Redesigning a nanobody against a DUF1653 domain

A binding site made largely of beta strands poses two chemical problems at once. Its exposed nonpolar side chains need a close-fitting cover, while any free backbone groups buried under that cover need hydrogen-bond partners to replace water. The target here, a DUF1653 domain-containing protein from Neisseriaceae, presented such a site to a nanobody, with acidic residues in the adjoining loops. All structures and binding changes were computed rather than measured, from a structure prediction model's assessment of each variant's interface.

Target sequence: MSSNETSKPTEGFYIEASFDRIIAKEKKDREGNTYKAYYVGVIVRTEEATSLYQLKTKSPELYTKYKSGDPLRVRVMPRAFKDFLYFTIVE

Starting nanobody sequence: EVQLVESGGGLVQTGGSLRLSCTASGSISSFNVIGWYRQVPGTQYELVAGILNRRTLYYEDSVKGRFTISRDNAKNTLYLQMNSLKPEDTGMYYCAGTFPGTQKLSWGQGTQVTVSS

Predicted complex (target, then binder):
Amino acid sequence: MSSNETSKPTEGFYIEASFDRIIAKEKKDREGNTYKAYYVGVIVRTEEATSLYQLKTKSPELYTKYKSGDPLRVRVMPRAFKDFLYFTIVE
Amino acid sequence: EVQLVESGGGLVQTGGSLRLSCTASGSISSFNVIGWYRQVPGTQYELVAGILNRRTLYYEDSVKGRFTISRDNAKNTLYLQMNSLKPEDTGMYYCAGTFPGTQKLSWGQGTQVTVSS
Repeated sequence: MSSNETSKPTEGFYIEASFDRIIAKEKKDREGNTYKAYYVGVIVRTEEATSLYQLKTKSPELYTKYKSGDPLRVRVMPRAFKDFLYFTIVE
Repeated sequence: EVQLVESGGGLVQTGGSLRLSCTASGSISSFNVIGWYRQVPGTQYELVAGILNRRTLYYEDSVKGRFTISRDNAKNTLYLQMNSLKPEDTGMYYCAGTFPGTQKLSWGQGTQVTVSS
């Protein structure tokens, strides 16, 4: 990669956080079929609070190299559903 | 329990402007995520504009450059300045936020924005 900044993403909404762990949850679709949904658990620390987020990913393999506490900056799409705020990583 | 009350919606012509207000019964700065949502088909809401981690501004792509979110902590009020309005901006707009440690949203009751051609 070039030593210049030209390859970094410049658009979208990003979360800067500490990696915590990969989370797999078993879910059912409308037809009752079981599938796995994957999340990247992250920690955001500010002067006022520590916040835990689960960021949905379609590509959990991209995160298997991270160790707990590693810095992470990911682009996300926020959505609200049934009174909860969800973040989906845009890879 | 913090209550959020929206105001400022209404009927406006294409190209017009509206300023939405959301007043909190407690400290609005207590929310780690707070913003304006509009309903999309189904039971989902999309975040139109928000202040995340009390610092980072988010705007949906379709409103960038036209909408400006701001807050006044002394008045416990969140604002959405909506300029250059289009018929596609028509909808019910909700103020909503989360406290640290949860992703559960506290919702206002909504204010209607209607943009006529």

Numbering is sequential along each chain and follows no antibody scheme. Each round began from the best design so far, called the parent sequence.

In the starting model, the binder's CDR3 loop made backbone-to-backbone hydrogen bonds from Gln103 to target Leu85 and from Leu105 to target Asp83. In CDR2, binder Leu52, Thr56 and Tyr58 covered a nonpolar patch formed by target Phe13, Pro78 and Phe87, while binder Arg54 formed a salt bridge with target Glu48. CDR1 added hydrogen bonds from Asn32 to target Ser51 and Tyr53, and the nanobody's framework rested against target Pro78, Ala80 and Phe81.

Round 1 made the CDR2 edits Arg54Lys and Tyr58Lys: probably a neutral change for predicted binding. Binder Lys54 preserved the positive charge and the salt bridge to target Glu48. Binder Tyr58 had lain against target Phe13 and Pro78, whereas the lysine only grazed target Tyr14 and Arg73. Binder Leu52 and Thr56 also lost contact with target Phe13, while binder Leu47 gained it. This rearrangement may have offset the missing ring, but the contacts did not clearly explain the tolerance. Neither edit was kept.

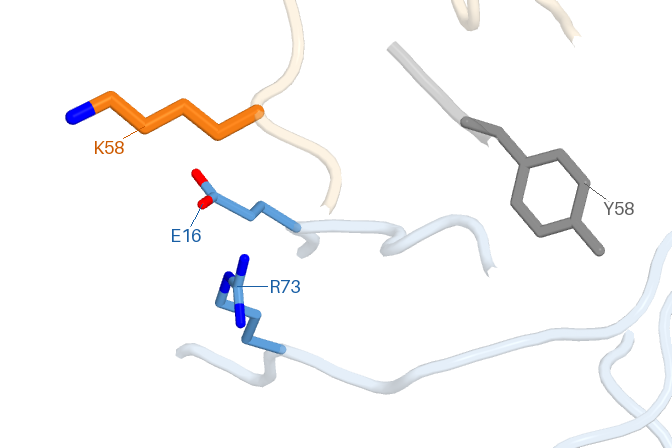
Tyr58Lys near target Glu16 and Arg73, with the old binder laid onto the new pose, the old side chain gray, the new one orange and target residues blue. These views use one predicted model apiece and draw its polar contacts as dashes; the text counts only contacts that most of the models share.

Round 2 paired Thr98Ala with Gln103Glu in CDR3. It seemed from the prediction that this variant bound less strongly than the parent sequence, and it was dropped. Binder Thr98 had touched target Leu85, and binder Gln103 had hydrogen-bonded to the backbone of target Gln54 and Leu85. The variant could not be placed reliably, so its contacts were unknown. Alanine offers less packing surface, and glutamate replaces an amide that can donate hydrogen bonds with a charged group that cannot. Either could have been responsible.

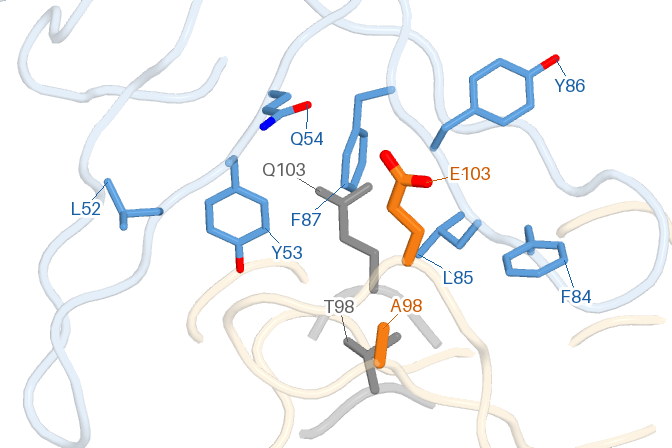
Gln103Glu and Thr98Ala with target residues including Tyr53, Gln54, Leu85 and Phe87.

With Tyr58Glu alone, in round 3, the binder was predicted to grip the target worse. The tyrosine ring had covered target Phe13 and Pro78, and the glutamate variant found no dependable docking position. A carboxylate is costly to strip of water and probably suited this nonpolar patch poorly, whereas the lysine tolerated earlier had a longer chain and the opposite charge. Tyr58 stayed.

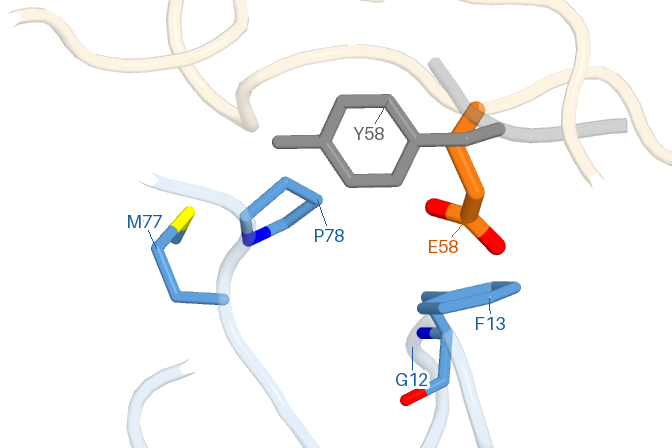
Tyr58Glu beside target Gly12, Phe13, Met77 and Pro78.

Round 4 brought Asn32Gln and Val33Ile into CDR1: by the model's estimate, probably a neutral change. Binder Gln32 kept the hydrogen bond to target Tyr53 but lost the one to Ser51. Binder Ile33, one carbon larger than valine, still touched target Leu85 and also reached Phe13 and Phe87. Elsewhere, binder Thr56 and Lys104 lost their packing, so gains and losses may have cancelled. The parent sequence was unchanged.

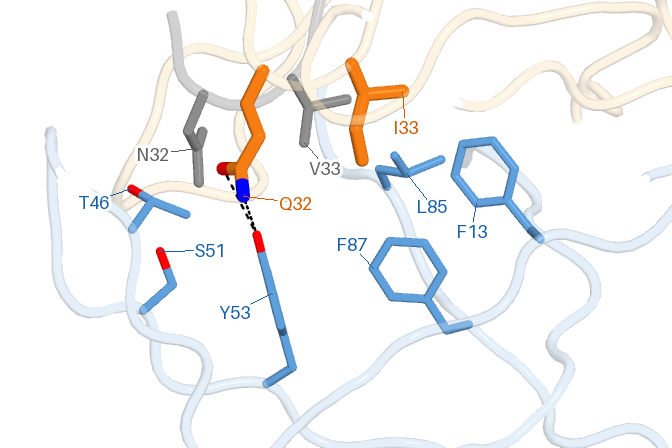
Val33Ile and Asn32Gln with target residues including Phe13, Ser51, Tyr53, Leu85 and Phe87.

Round 5 combined Leu52Arg in CDR2 with Leu105Asn in CDR3. In the model, this variant appeared to bind less strongly than the parent sequence, and it was set aside. Binder Leu52 had sat against target Phe13 and Phe87, and binder Leu105 against target Asp83, Phe84 and Leu85. No trustworthy arrangement emerged for the replacements. Both edits put polar groups on largely greasy surfaces, a plausible cause of the loss, although their effects could not be separated.

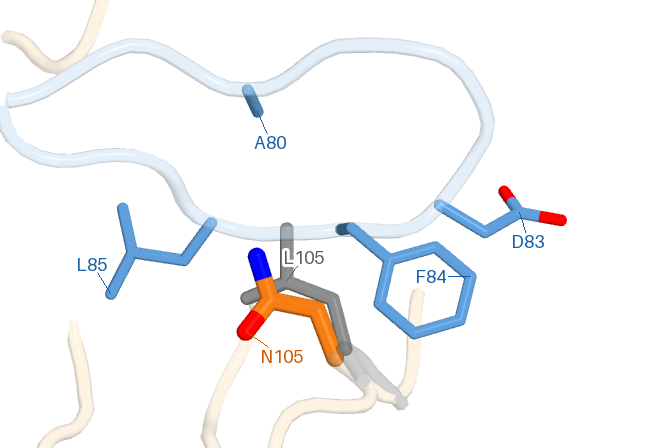
Leu105Asn laid onto the earlier design's pose, with target Ala80, Asp83, Phe84 and Leu85.

With Leu52Gln and the CDR3 edit Gly101Glu, in round 6, the binder's computed grip was worse. Binder Gly101 had only brushed target Thr50 and Ser51, and the model could not settle on a position for the variant. Glutamine may have been too polar to replace leucine against target Phe13 and Phe87, but the added charge or lost flexibility at binder position 101 could also have mattered. Both edits were discarded.

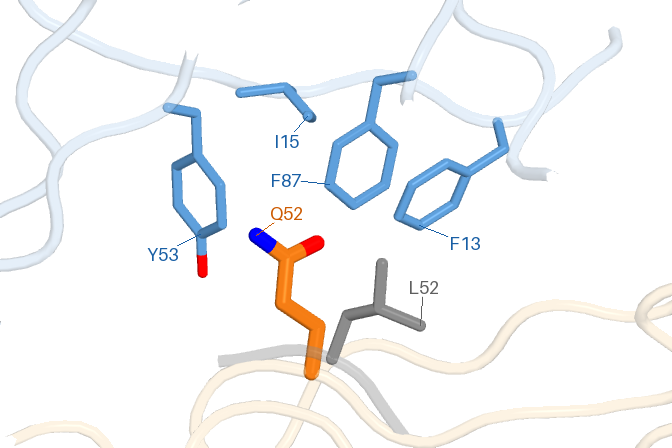
Leu52Gln laid onto the earlier design's pose, with target Phe13, Ile15, Tyr53 and Phe87.

Round 7 tried Asn32Ser in CDR1: probably neutral for modelled binding. The shorter serine gave up the asparagine's hydrogen bonds to target Ser51 and Tyr53 and hardly reached either residue. Those bonds apparently added little in this setting, perhaps because water could satisfy the same groups. Asn32 was retained.

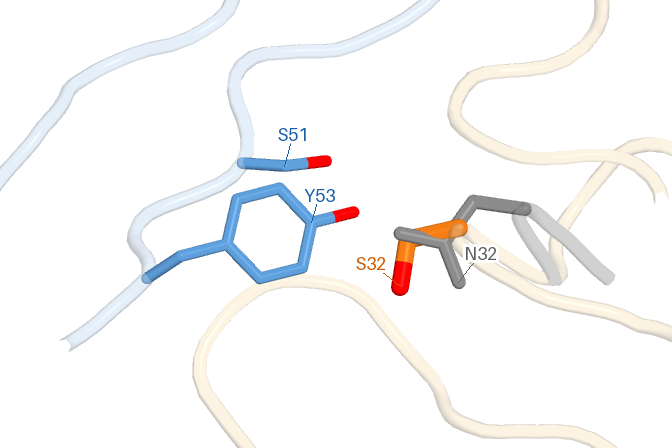
Asn32Ser next to target Ser51 and Tyr53.

Round 8 introduced Leu52Phe and Leu105Ile. The prediction suggested that this variant bound more strongly than the parent sequence, and both edits were carried forward. Binder Phe52 kept the contacts with target Phe13 and Phe87 and extended to Pro78. Binder Ile105 retained the leucine's packing partners and its backbone bond to target Asp83, although binder Tyr45 and Trp107 lost contacts with target Ala80. A broad ring should suit a patch of phenylalanines and proline, but this round alone could not assign the gain to either edit.

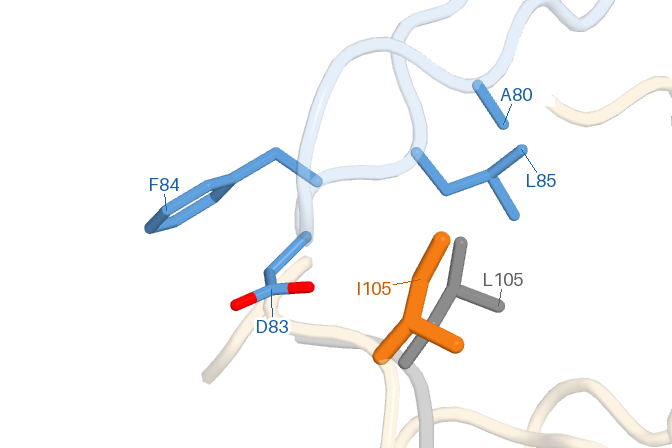
Leu105Ile among target Ala80, Asp83, Phe84 and Leu85.

With Asn32Gln and the reversal Ile105Leu, in round 9, the binder was expected to hold the target less well. It shifted on the site, and binder Leu105, Tyr45 and Trp107 all engaged target Ala80. Meanwhile, binder Gln32 lost the hydrogen bonds to target Ser51 and Tyr53, and binder Asn53 let go of target Val44 and Tyr53. The shift may have favored one side of the interface at the other's expense. Neither edit was adopted.

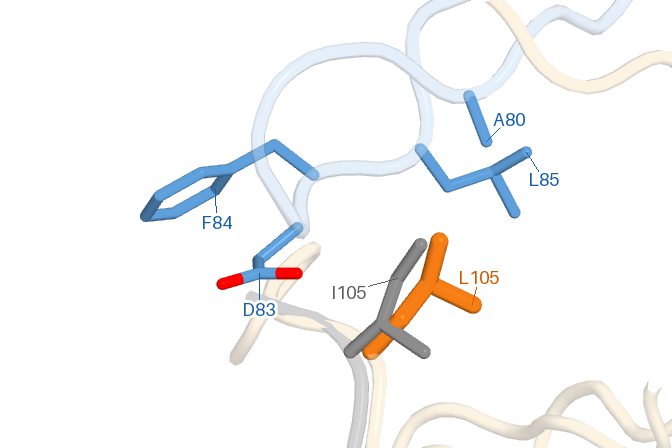
Ile105Leu with target Ala80, Asp83, Phe84 and Leu85.

Round 10 made the single CDR2 edit Arg54His: probably a better binder, according to the model, and the new parent sequence. Binder His54 still leaned on target Glu48 but no longer formed a salt bridge with it. Exposed ion pairs often contribute little, and a compact ring loses less freedom on binding than a long arginine does. That was only a possible explanation, since no new contact accounted for the gain.

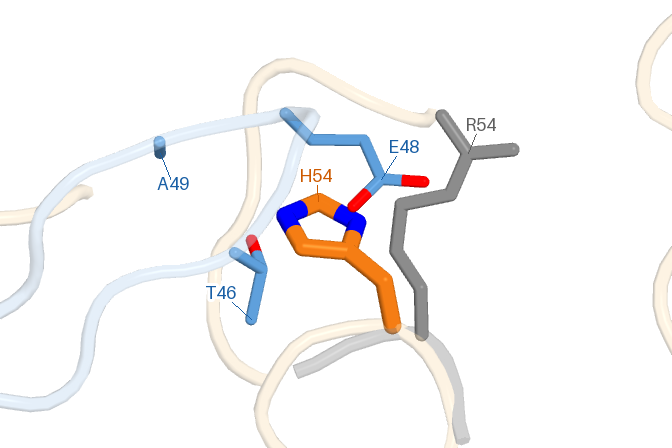
Arg54His near target Thr46, Glu48 and Ala49.

Round 11 placed Ile105Pro in CDR3. This variant seemed, in the computation, to bind far less strongly than the parent sequence, and it was rejected. Binder Ile105 had nestled against target Asp83, Phe84 and Leu85 and shared a backbone hydrogen bond with the first of these. The proline variant had no reliable placement. Proline lacks a backbone amide hydrogen and restricts the shape of the chain, so it probably disrupted the pairing between CDR3 and the target.

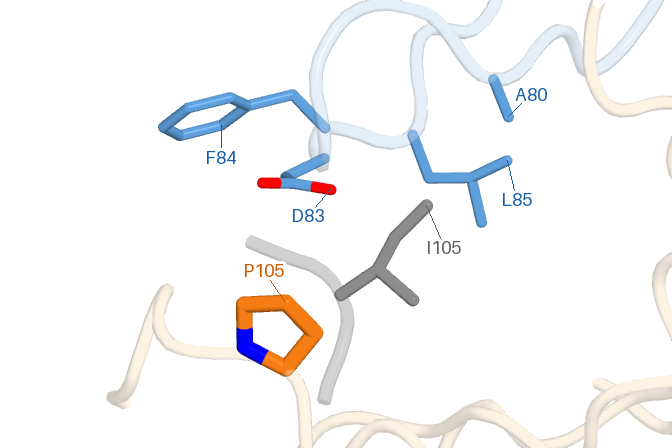
Ile105Pro laid onto the earlier design's pose, with target Ala80, Asp83, Phe84 and Leu85.

With Ile105Leu by itself, in round 12, the binder was predicted to grip the target better, and the edit was kept. The residue's own contacts were unchanged. However, binder Gln103 gained a hydrogen bond to the backbone of target Gln54 and contact with target Phe87, while binder Val33 met target Tyr53. Leucine branches farther from the backbone than isoleucine, which may have let the loop settle more closely. In hindsight, this pointed to Phe52 as the helpful edit in round 8 and Gln32 as the liability in round 9, though the sequence backgrounds differed.

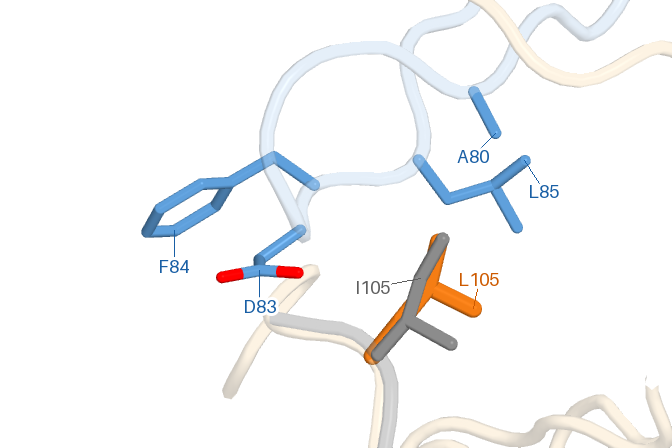
Ile105Leu beside target Ala80, Asp83, Phe84 and Leu85.

Round 13 tested Phe52Met in CDR2: probably a worse binder, as modelled. In the parent sequence, binder Phe52 spanned target Phe13, Pro78, Leu85 and Phe87, whereas methionine reached only target Phe13 and Pro78. Being nonpolar was apparently not enough, and the breadth and rigidity of the ring probably mattered too. Phe52 remained.

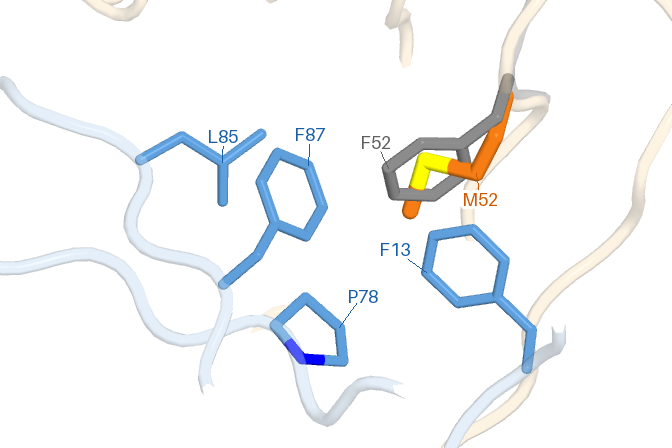
Phe52Met with target Phe13, Pro78, Leu85 and Phe87.

Round 14 tested Tyr58Met in the same loop. The model indicated that this variant bound far less strongly than the parent sequence, so the tyrosine stayed. Binder Met58 held on to target Phe13 but lost Pro78. Binder Phe52 also left target Pro78, picking up target Ile15 and Tyr53, and binder Gln103 lost target Phe87. The two binder rings may have supported each other over the proline. Lysine had been tolerated at position 58 before Phe52 was present, so the need for tyrosine may have depended on its neighbors.

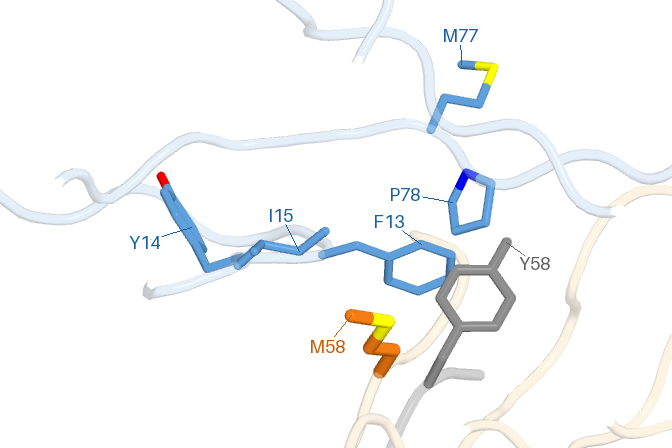
Tyr58Met with target Phe13, Tyr14, Ile15, Met77 and Pro78.

With Leu57Ser in CDR2 and Gly101Arg in CDR3, in round 15, the binder's predicted grip improved, and both edits entered the parent sequence. Binder Leu57 had only skimmed target Phe13, and serine made no consistent contact. Where the glycine had scarcely met target Leu52, binder Arg101 lay against it and hydrogen-bonded to the backbone of target Thr50. Next door, binder Pro100 gained a backbone bond to target Leu52. Arginine plausibly suited this strand because its hydrocarbon stem can cover a leucine while its tip donates to a carbonyl.

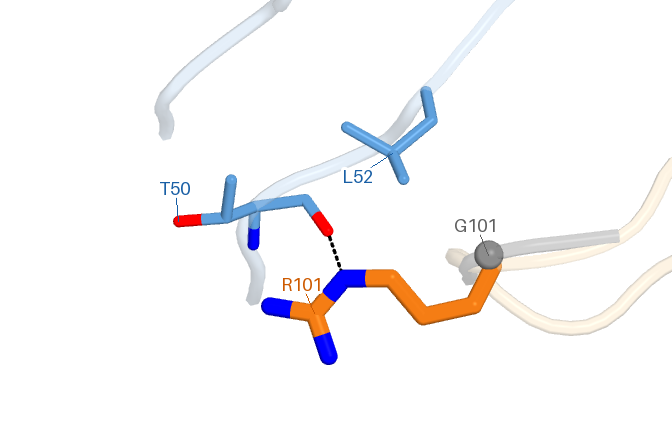
Gly101Arg beside target Thr50 and Leu52.

Round 16 made the reversal Arg101Gly with Ser57 left in place: probably a worse binder, by prediction. The bond to target Thr50 and the packing against target Leu52 disappeared, and glycine formed no lasting contact in their place. This isolated a contribution from the arginine, which was retained, while the value of Ser57 remained unknown.

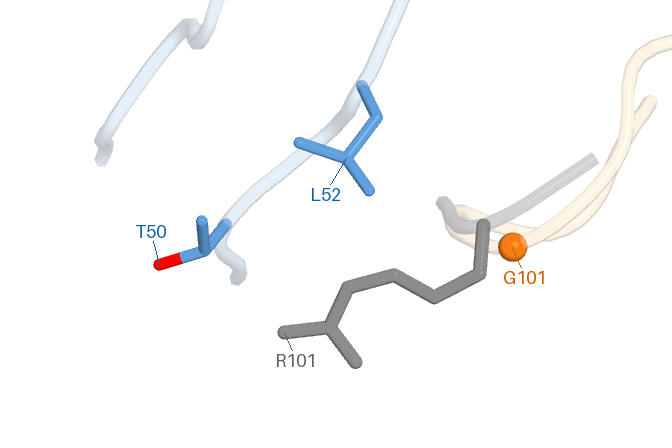
Arg101Gly beside target Thr50 and Leu52.

The best design overall came from round 15 and was predicted to bind far better than the starting nanobody, with a confidently modelled interface. It carried Leu52Phe, Arg54His, Leu57Ser and Gly101Arg, with position 105 back at leucine.

Final sequence: EVQLVESGGGLVQTGGSLRLSCTASGSISSFNVIGWYRQVPGTQYELVAGIFNHRTSYYEDSVKGRFTISRDNAKNTLYLQMNSLKPEDTGMYYCAGTFPRTQKLSWGQGTQVTVSS

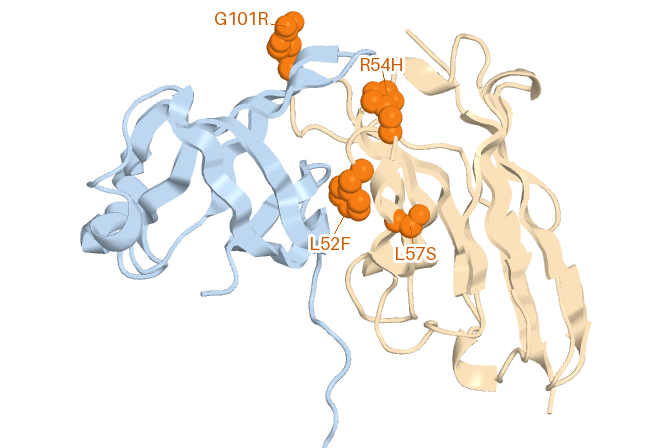
The whole final complex, with the target pale blue, the binder pale orange and the side chains that differ from the start as orange spheres.

The predictions favored a binder that covered the patch of target Phe13, Pro78 and Phe87 with aromatic rings, namely phenylalanine at binder position 52 and tyrosine at 58. They also favored a CDR3 that combined packing with hydrogen bonds to the target's backbone, through Arg101, Gln103 and Leu105. Beside target Glu48, histidine was preferred to arginine at binder position 54, although binder Arg55 supplied a salt bridge there in the final model. Binder position 32 was less demanding, accepting serine early on, while glutamine gave mixed results in paired edits.

On the binder, the single edits argued most strongly against proline at 105 and methionine at 58, and also against glutamate at 58, methionine at 52, glycine at 101 and isoleucine at 105. Polar replacements at 52 or 105, glutamate at 101 or 103, and alanine at 98 were disfavored only in pairs, so the case against each was less certain.